Questions for a nanobody on the Francisella DUF4440 domain

How do you hold a surface that is greasy in one place and charged in the next? That is the problem posed by this target, a DUF4440 domain-containing protein from Francisella. The binder is a nanobody, with three loops to solve it. Structures and outcomes alike are computed here, not measured, so experiments could show different effects on binding. Residues are counted sequentially along each chain.

The target's sequence: MTFLSQTLLDLEKSLLSSKTRFDYKYMSEILTNDFREFGKSGKAYTKQDILQSLLSPIKINLEIINNSFKVNLLEEHIILVTYMTINKYNNQKHNRSSIWVGLNNKWKIKFHQGTTIEG

The starting nanobody's sequence: EVQLVESGGGTVQPGGSLRLSCEVSGTISNKRIYGWDRQAPGKQRELVATIAGDSFRTYADSVKGRFAISRDKDKNTVYLEMNNLKPEDTAVYYCDVFWRVYGTTFAEESWGQGTQVTVSS

Predicted starting complex, target first:
């Protein structure tokens, strides 16, 4: 794992941690204003949808599968990451992708999508 | 093929300043992010500063306002200006480059041997 890759991995893990994922200040700062997420059901979420979800925190049972994390440098300040997660409770796996952008001297997440792996 | 050589480390009293240099040789693609990492004894390696392009810079909270990263494209050199140094800045500092592999968008990282910075009273 390269060191910048580890930084991006830690940022993704923060979005899977109940402490940081349901922290309003943290989430408001890490999401771009035009953030979009396509959920596994096909529902689309905006930044405001994500921030509203903080009112109903849930236990997150997802872990990133070791050695699945890949980093693509699309431009010097635009990074695509891809990885797999496993749900610790039911062993369901998902393929995931995120776009991170450099804005205001910080890396912010612009896009996330998870797709269920059938099998 | 890609080599990074750090220089400019040394021993300085608290409140002092140092300028680290990193000379980069070899051929890498034009999509790249340079950075400085550090590792203190018994601690995990941490990212200190990055620079992408001419103006996008990030800094660890612990060094923000005291350290400044810059580059000289003509000399293929990356710098870290370190001011108001504190004992907790004592570490081996590594220059690195995160760069796009030719023919893909996948990224690789290369780093140097490191240079020691010691801040002691």
């Amino acid at each position: 794992m390269t060191f910048l890759s580890q930084t991006l991995l830690d940022l993704e893990k923060s979005l899977l941690s109940s402490k940081t994922r349901f922290d309003y200040k943290y989430m408001s700062e890490i999401l771009t204003n035009d953030f979009r997420e396509f959920g596994k059901s096909g529902k689309a979420y905006t930044k405001q949808d994500i921030l509203q979800s903080l009112l109903s925190p849930i236990k997150i049972n997802l872990e990133i599968i070791n050695n699945s994390f890949k980093v693509n440098l699309l431009e010097e300040h635009i990074i695509l990451v891809t990885y797999m997660t496993i749900n610790k409770y039911n062993n369901q796996k998902h393929n995931r992708s995120s776009i991170w952008v450099g804005l205001n001297n910080k890396w912010k997440i612009k896009f996330h999508q998870g797709t269920t792996i059938e099998g | 093929e890609v080599q990074l050589v750090e220089s400019g480390g040394g021993t300085v009293q608290p409140g002092g300043s140092l300028r680290l240099s990193c000379e980069v040789s070899g051929t890498i693609s034009n999509k790249r992010i340079y950075g400085w990492d550090r590792q203190a004894p018994g601690k995990q390696r941490e990212l200190v500063a990055t620079i992408a392009g001419d103006s996008f810079r990030t800094y660890a909270d612990s060094v923000k306002g005291r350290f400044a990263i810059s580059r000289d494209k003509d000399k293929n050199t990356v710098y870290l200006e370190m001011n108001n140094l504190k004992p907790e800045d004592t570490a081996v500092y590594y220059c690195d480059v995160f760069w796009r592999v030719y023919g893909t968008t996948f990224a690789e990282e290369s780093w140097g041997q490191g240079t020691q910075v010691t801040v002691s009273s």

Look first at the target. L4, L73 and W107 offer nonpolar surface, while E75, E76 and K106 bring charge. In the starting model, the binder's CDR1 places I33 on L4, L73, E76 and W107, and K31 forms a salt bridge with E75. In CDR2, F56 rests on the stretch from G102 to W107. CDR3 runs beside target residues V71 to L74, where T105 and A107 pair backbone to backbone with L73 and V71.

Take two neighbors in CDR2: is the S55N + F56W variant a stronger or a weaker binder than the starting design? Much weaker, by prediction. S55 only grazes the target's N105, but F56 lies against G102, L103, N105, K106 and W107. With both swaps in place, the model finds no dependable placement, so new contacts can't be read. Tryptophan is bulkier than phenylalanine and may not fit here, though the pair can't tell us which swap does the harm.

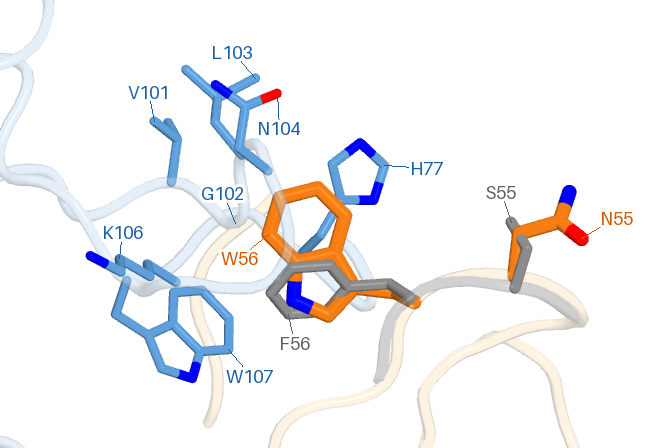
S55N + F56W laid onto the earlier design's pose, near the target's G102, L103, K106 and W107, with the old side chains gray, the new ones orange and the target's residues blue. Each close-up shows one of several predicted models, with close polar atoms joined by dashes; the description keeps to bonds found in a majority of the models.

How would the F56Q variant compare with the best design so far in its affinity for the target? It is predicted to fall far short. The same aromatic contacts are at stake, and again no trustworthy pose emerges. Glutamine is polar and has no ring, so it is probably a poor replacement for phenylalanine beside W107 and L103.

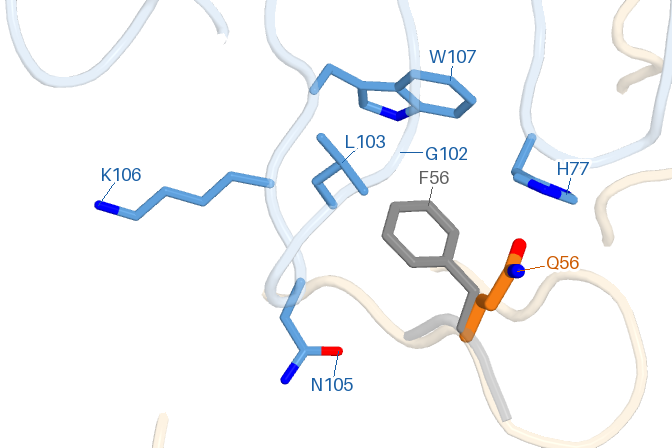
F56Q laid onto the earlier design's pose, near the target's L103, N105, K106 and W107.

Suppose you are deciding whether to make the A52N variant. Would it bind better or worse than the best design so far? Worse; the predicted drop is large. A52, also in CDR2, sits against the target's E76, and the model can't place its replacement reliably. Asparagine is larger and more polar than alanine, so crowding is a plausible cause.

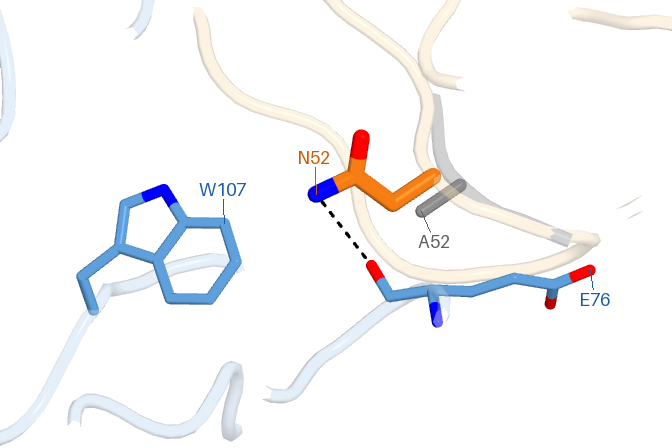
A52N near the target's E76 and W107.

Now to CDR3 and R100Y: is it worth trying? Probably not; binding is predicted to fall. R100 packs on the target's L73, and its side chain hydrogen-bonds to the backbone of L73 and L74. The variant's pose is too uncertain to show what Y100 does instead. Tyrosine has no positive charge and less hydrogen-bonding capacity, which may be why it can't stand in for arginine.

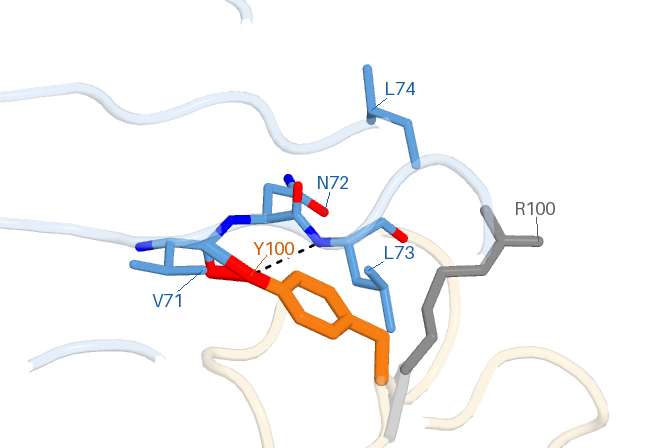
R100Y near the target's V71, N72, L73 and L74.

Does the G53R + F106E variant, with one swap in CDR2 and one in CDR3, sacrifice binding strength? No, the prediction is that strength improves. Residue 53 keeps its backbone hydrogen bond to the target's E76. At 106, phenylalanine packed on N72, whereas glutamate makes a backbone hydrogen bond to it. Elsewhere, R32 gains a backbone hydrogen bond to E76, while I33 loses L73. A polar side chain may suit the neighborhood of N72 better than an aromatic one, but the swaps came together and the credit stays shared. Both are carried forward.

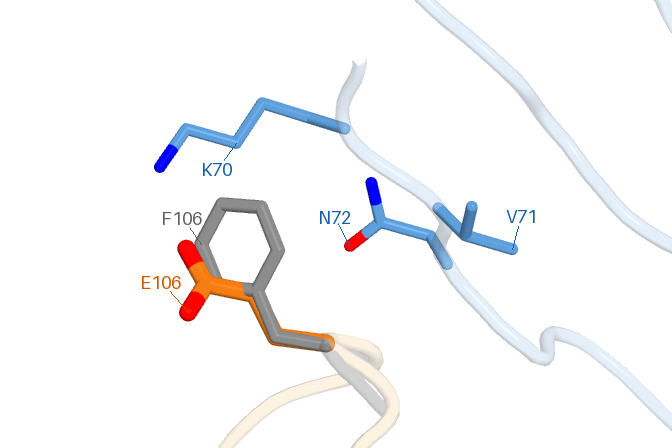
F106E near the target's K70, V71 and N72.

Is the G35Q variant stronger or weaker than this new best design so far? Weaker, the model predicts. G35, in CDR1, only grazes the target's F3, while Q35 packs on both F3 and L4. That sounds like a gain, yet T50 and F98 lose their contact with F3, and L47 loses T7. Adding a side chain where glycine had none probably disturbs the neighbors.

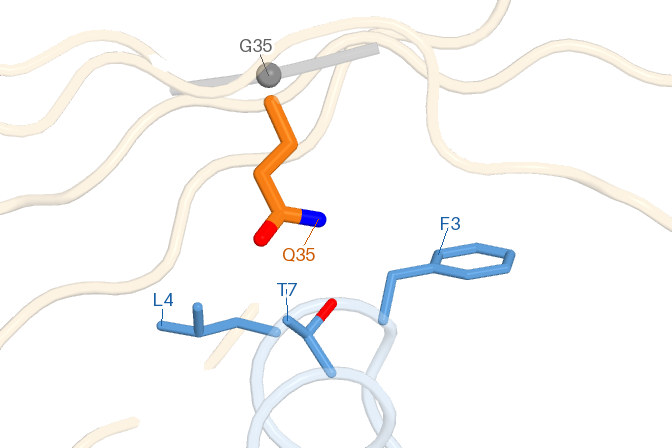
G35Q near the target's F3, L4 and T7.

What about the F56Y + R100Y variant: how does its affinity compare with that of the best design so far? It falls far short, according to the prediction. F56 covers G102, N105, K106 and W107, while R100 holds the backbone of L73 and L74. Neither tyrosine can be placed with any assurance. Y56 keeps a ring but adds a polar hydroxyl, and Y100 loses arginine's charge. R100Y alone was already predicted weaker, so the share owed to F56Y is unclear.

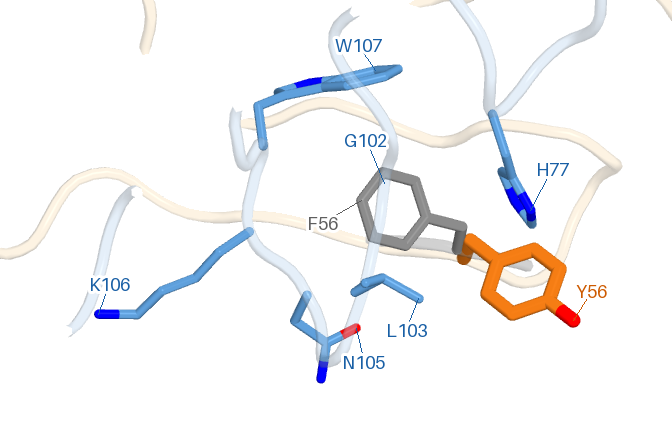
F56Y laid onto the earlier design's pose, near the target's G102, L103, K106 and W107.

Would you order the R100I + A107F variant, expecting better binding or worse? Worse; a large loss is predicted. Isoleucine's side chain cannot make the hydrogen bonds that R100 makes to the backbone of L73 and L74. A107 is small and pairs with V71 through its backbone, and phenylalanine brings much more bulk there. Either change could hurt, and the unsettled model doesn't separate them.

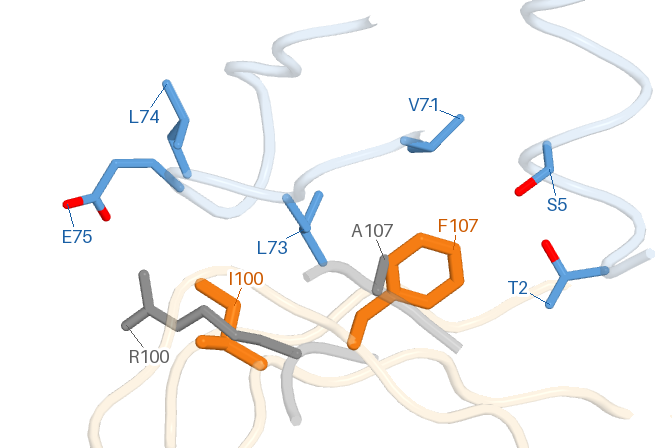
R100I + A107F near the target's V71, L73, L74 and E75.

Thinking about R53G + D54E in CDR2: worth it? Not for binding, since no real change is expected. G53 keeps the backbone hydrogen bond to the target's E76, but E54 no longer makes the hydrogen bond that D54 made to H77. E109 also loses its bonds to the backbone of L4 and S5, while I33 regains L73. Aspartate and glutamate share a charge but differ in length, which may explain the lost bond. The contacts don't explain why the total holds steady. R53 and D54 stay.

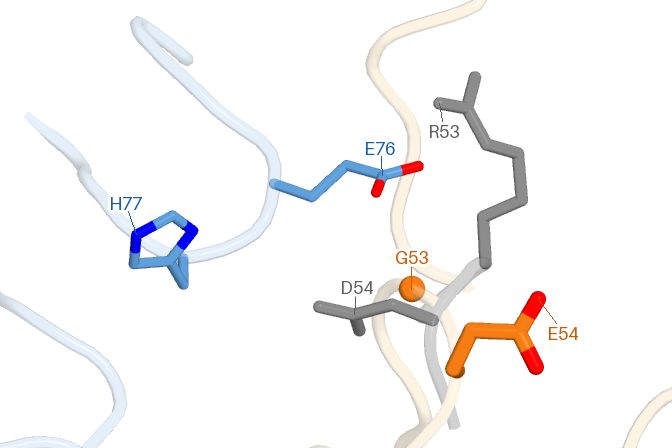
R53G + D54E near the target's E76 and H77.

Does T105D, in CDR3, sacrifice binding strength? Yes, some strength is predicted to go. Both residues pair backbone to backbone with L73 and pack on N72. What disappears is T105's hydrogen bond to N72 and its packing on L74. Aspartate's negative charge is likely a poor match for nonpolar L74.

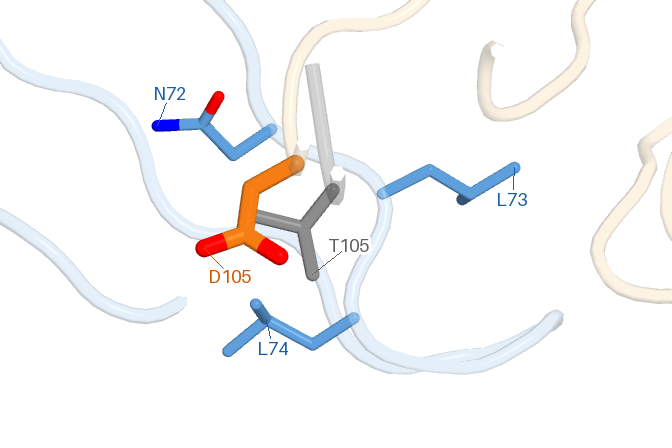
T105D near the target's N72, L73 and L74.

Back in CDR1, is the I33T variant a stronger or weaker binder than the best design so far? Far weaker, by prediction. I33 packs on L4 and W107, and with threonine the model gives no reliable position. Threonine is smaller and more polar, so it probably offers these nonpolar neighbors too little.

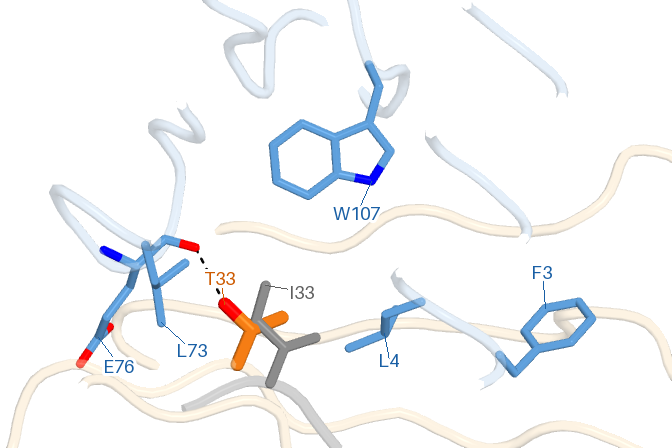
I33T near the target's L4, L73, E76 and W107.

Then how does I33L, a swap of one nonpolar residue for another, compare in affinity? It is expected to fall short, though not drastically. L33 still packs on L4 and W107, so the direct contacts look intact. But F56 loses K106 and W107, and T50 loses F3. Leucine is as greasy as isoleucine but differently shaped, which may be enough to unsettle the surroundings.

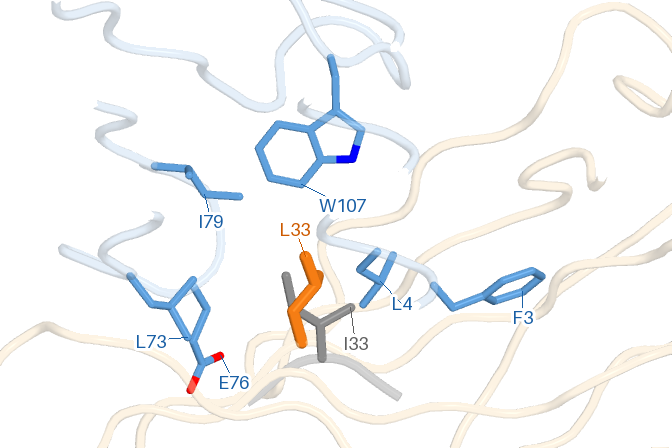
I33L near the target's L4, L73, E76 and W107.

If you had to choose whether to make the F98L variant, would you expect better or worse binding? Better; binding is predicted to improve. F98, in CDR3, packs on the target's F3, L4, S5, V71 and L73, and L98 keeps F3, L4 and L73. Meanwhile I33 regains L73, and D61 forms a salt bridge with K106. A smaller nonpolar side chain apparently still serves this greasy spot, perhaps with less crowding. L98 is carried forward.

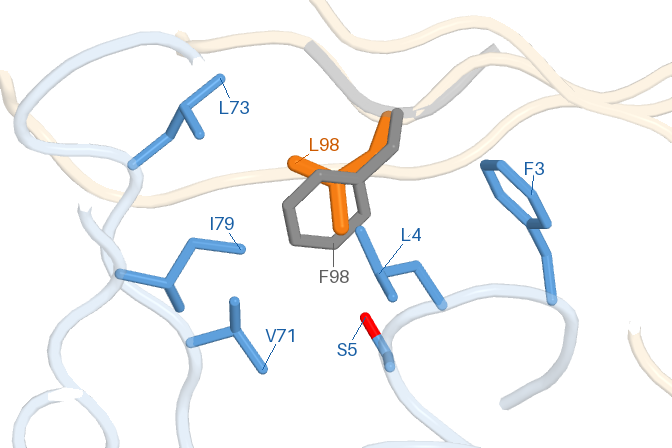
F98L near the target's F3, L4, V71 and L73.

And Y59M, at the edge of CDR2: worth it? Not for binding; the prediction is about level with the best design so far. Y59 only skims the target's N105, and M59 does little more, touching N105 and K106 lightly. With so little contact either way, the side chain probably matters little. Y59 stays.

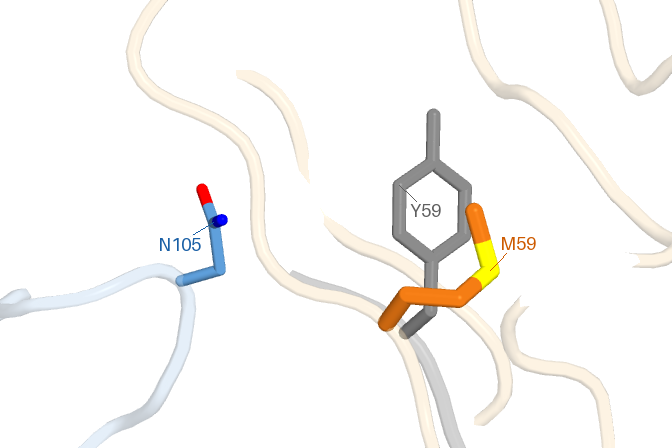
Y59M near the target's N105.

Does the R32H + L98W variant sacrifice binding strength? Yes, and the predicted loss is large. H32 keeps the hydrogen bond to E76, which comes from the backbone. W98 still packs on F3 and L4 but loses L73, while I33 loses L4 and D61 loses its salt bridge with K106. Tryptophan's bulk may be too much for this spot, though R32H can't be cleared of blame.

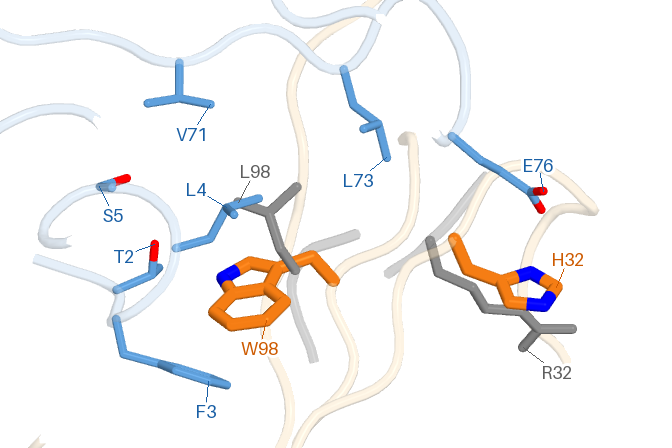
R32H + L98W near the target's F3, L4, L73 and E76.

Is the Y34N variant, changed in CDR1, stronger or weaker than the best design so far? Stronger, according to the model. Y34 only brushes the target's F3, and N34 has no lasting contact at all. Farther away, R53 now hydrogen-bonds to H77 and packs on it, and F56 regains K106, while D61 loses its salt bridge with K106. Asparagine is smaller and more polar, but the contacts don't clearly explain the gain. N34 is carried forward.

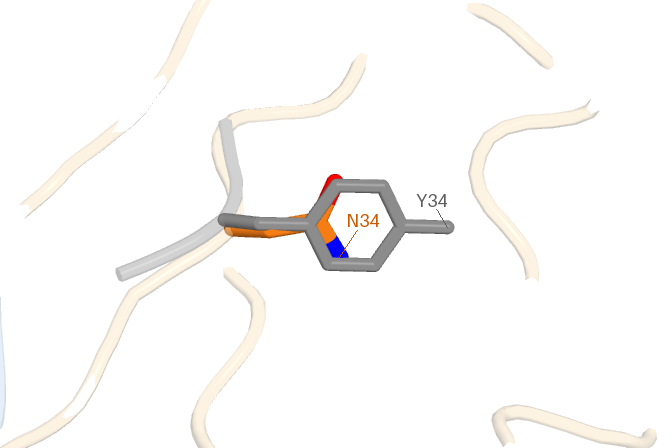
Y34N, with no target residue close enough to be drawn.

How does R100P + A107F compare in affinity with this latest best design so far? It is predicted to fall far short. R100 still bonds to the backbone of L73 and L74, and A107 both pairs with V71 and packs on it. The model can't settle the variant's pose. Proline has neither arginine's charge nor a side chain able to make its hydrogen bonds, but the bulkier F107 may share the blame.

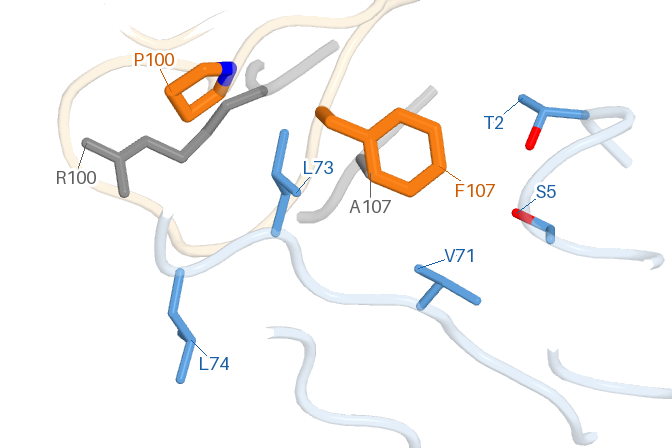
R100P + A107F near the target's V71, L73 and L74.

So where does this leave us? The overall best design carries Y34N, G53R, F98L and F106E, and is predicted to bind far better than the starting one.

Its sequence: EVQLVESGGGTVQPGGSLRLSCEVSGTISNKRINGWDRQAPGKQRELVATIARDSFRTYADSVKGRFAISRDKDKNTVYLEMNNLKPEDTAVYYCDVLWRVYGTTEAEESWGQGTQVTVSS

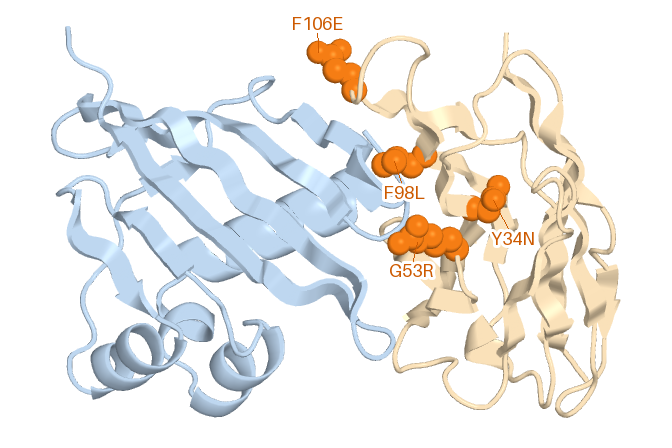
The whole final complex, with the target pale blue, the binder pale orange and the side chains that differ from the start as orange spheres.

What, then, does this target want from a binder? The predictions favor a nonpolar core: I33 against L4, L73 and W107, and F56 over G102, N105, K106 and W107. Neither position took a replacement well, although only Q was tried alone at 56. At 98 a mid-sized nonpolar residue is favored, with leucine ahead of phenylalanine; tryptophan looks risky, but was tested only beside R32H.

Along the strand, they favor R100, whose side chain holds the backbone of L73 and L74, and T105, which suits N72 and L74 better than aspartate does. Small residues are favored at 35 and 52, and probably at 107, where phenylalanine was tried only alongside changes to R100. E106 arrived with a gain it shares with R53, and N34 helps for reasons the contacts leave open. Position 59 seems free to vary. What to avoid is extra bulk in tight places, and polar or charged side chains where the target is greasy.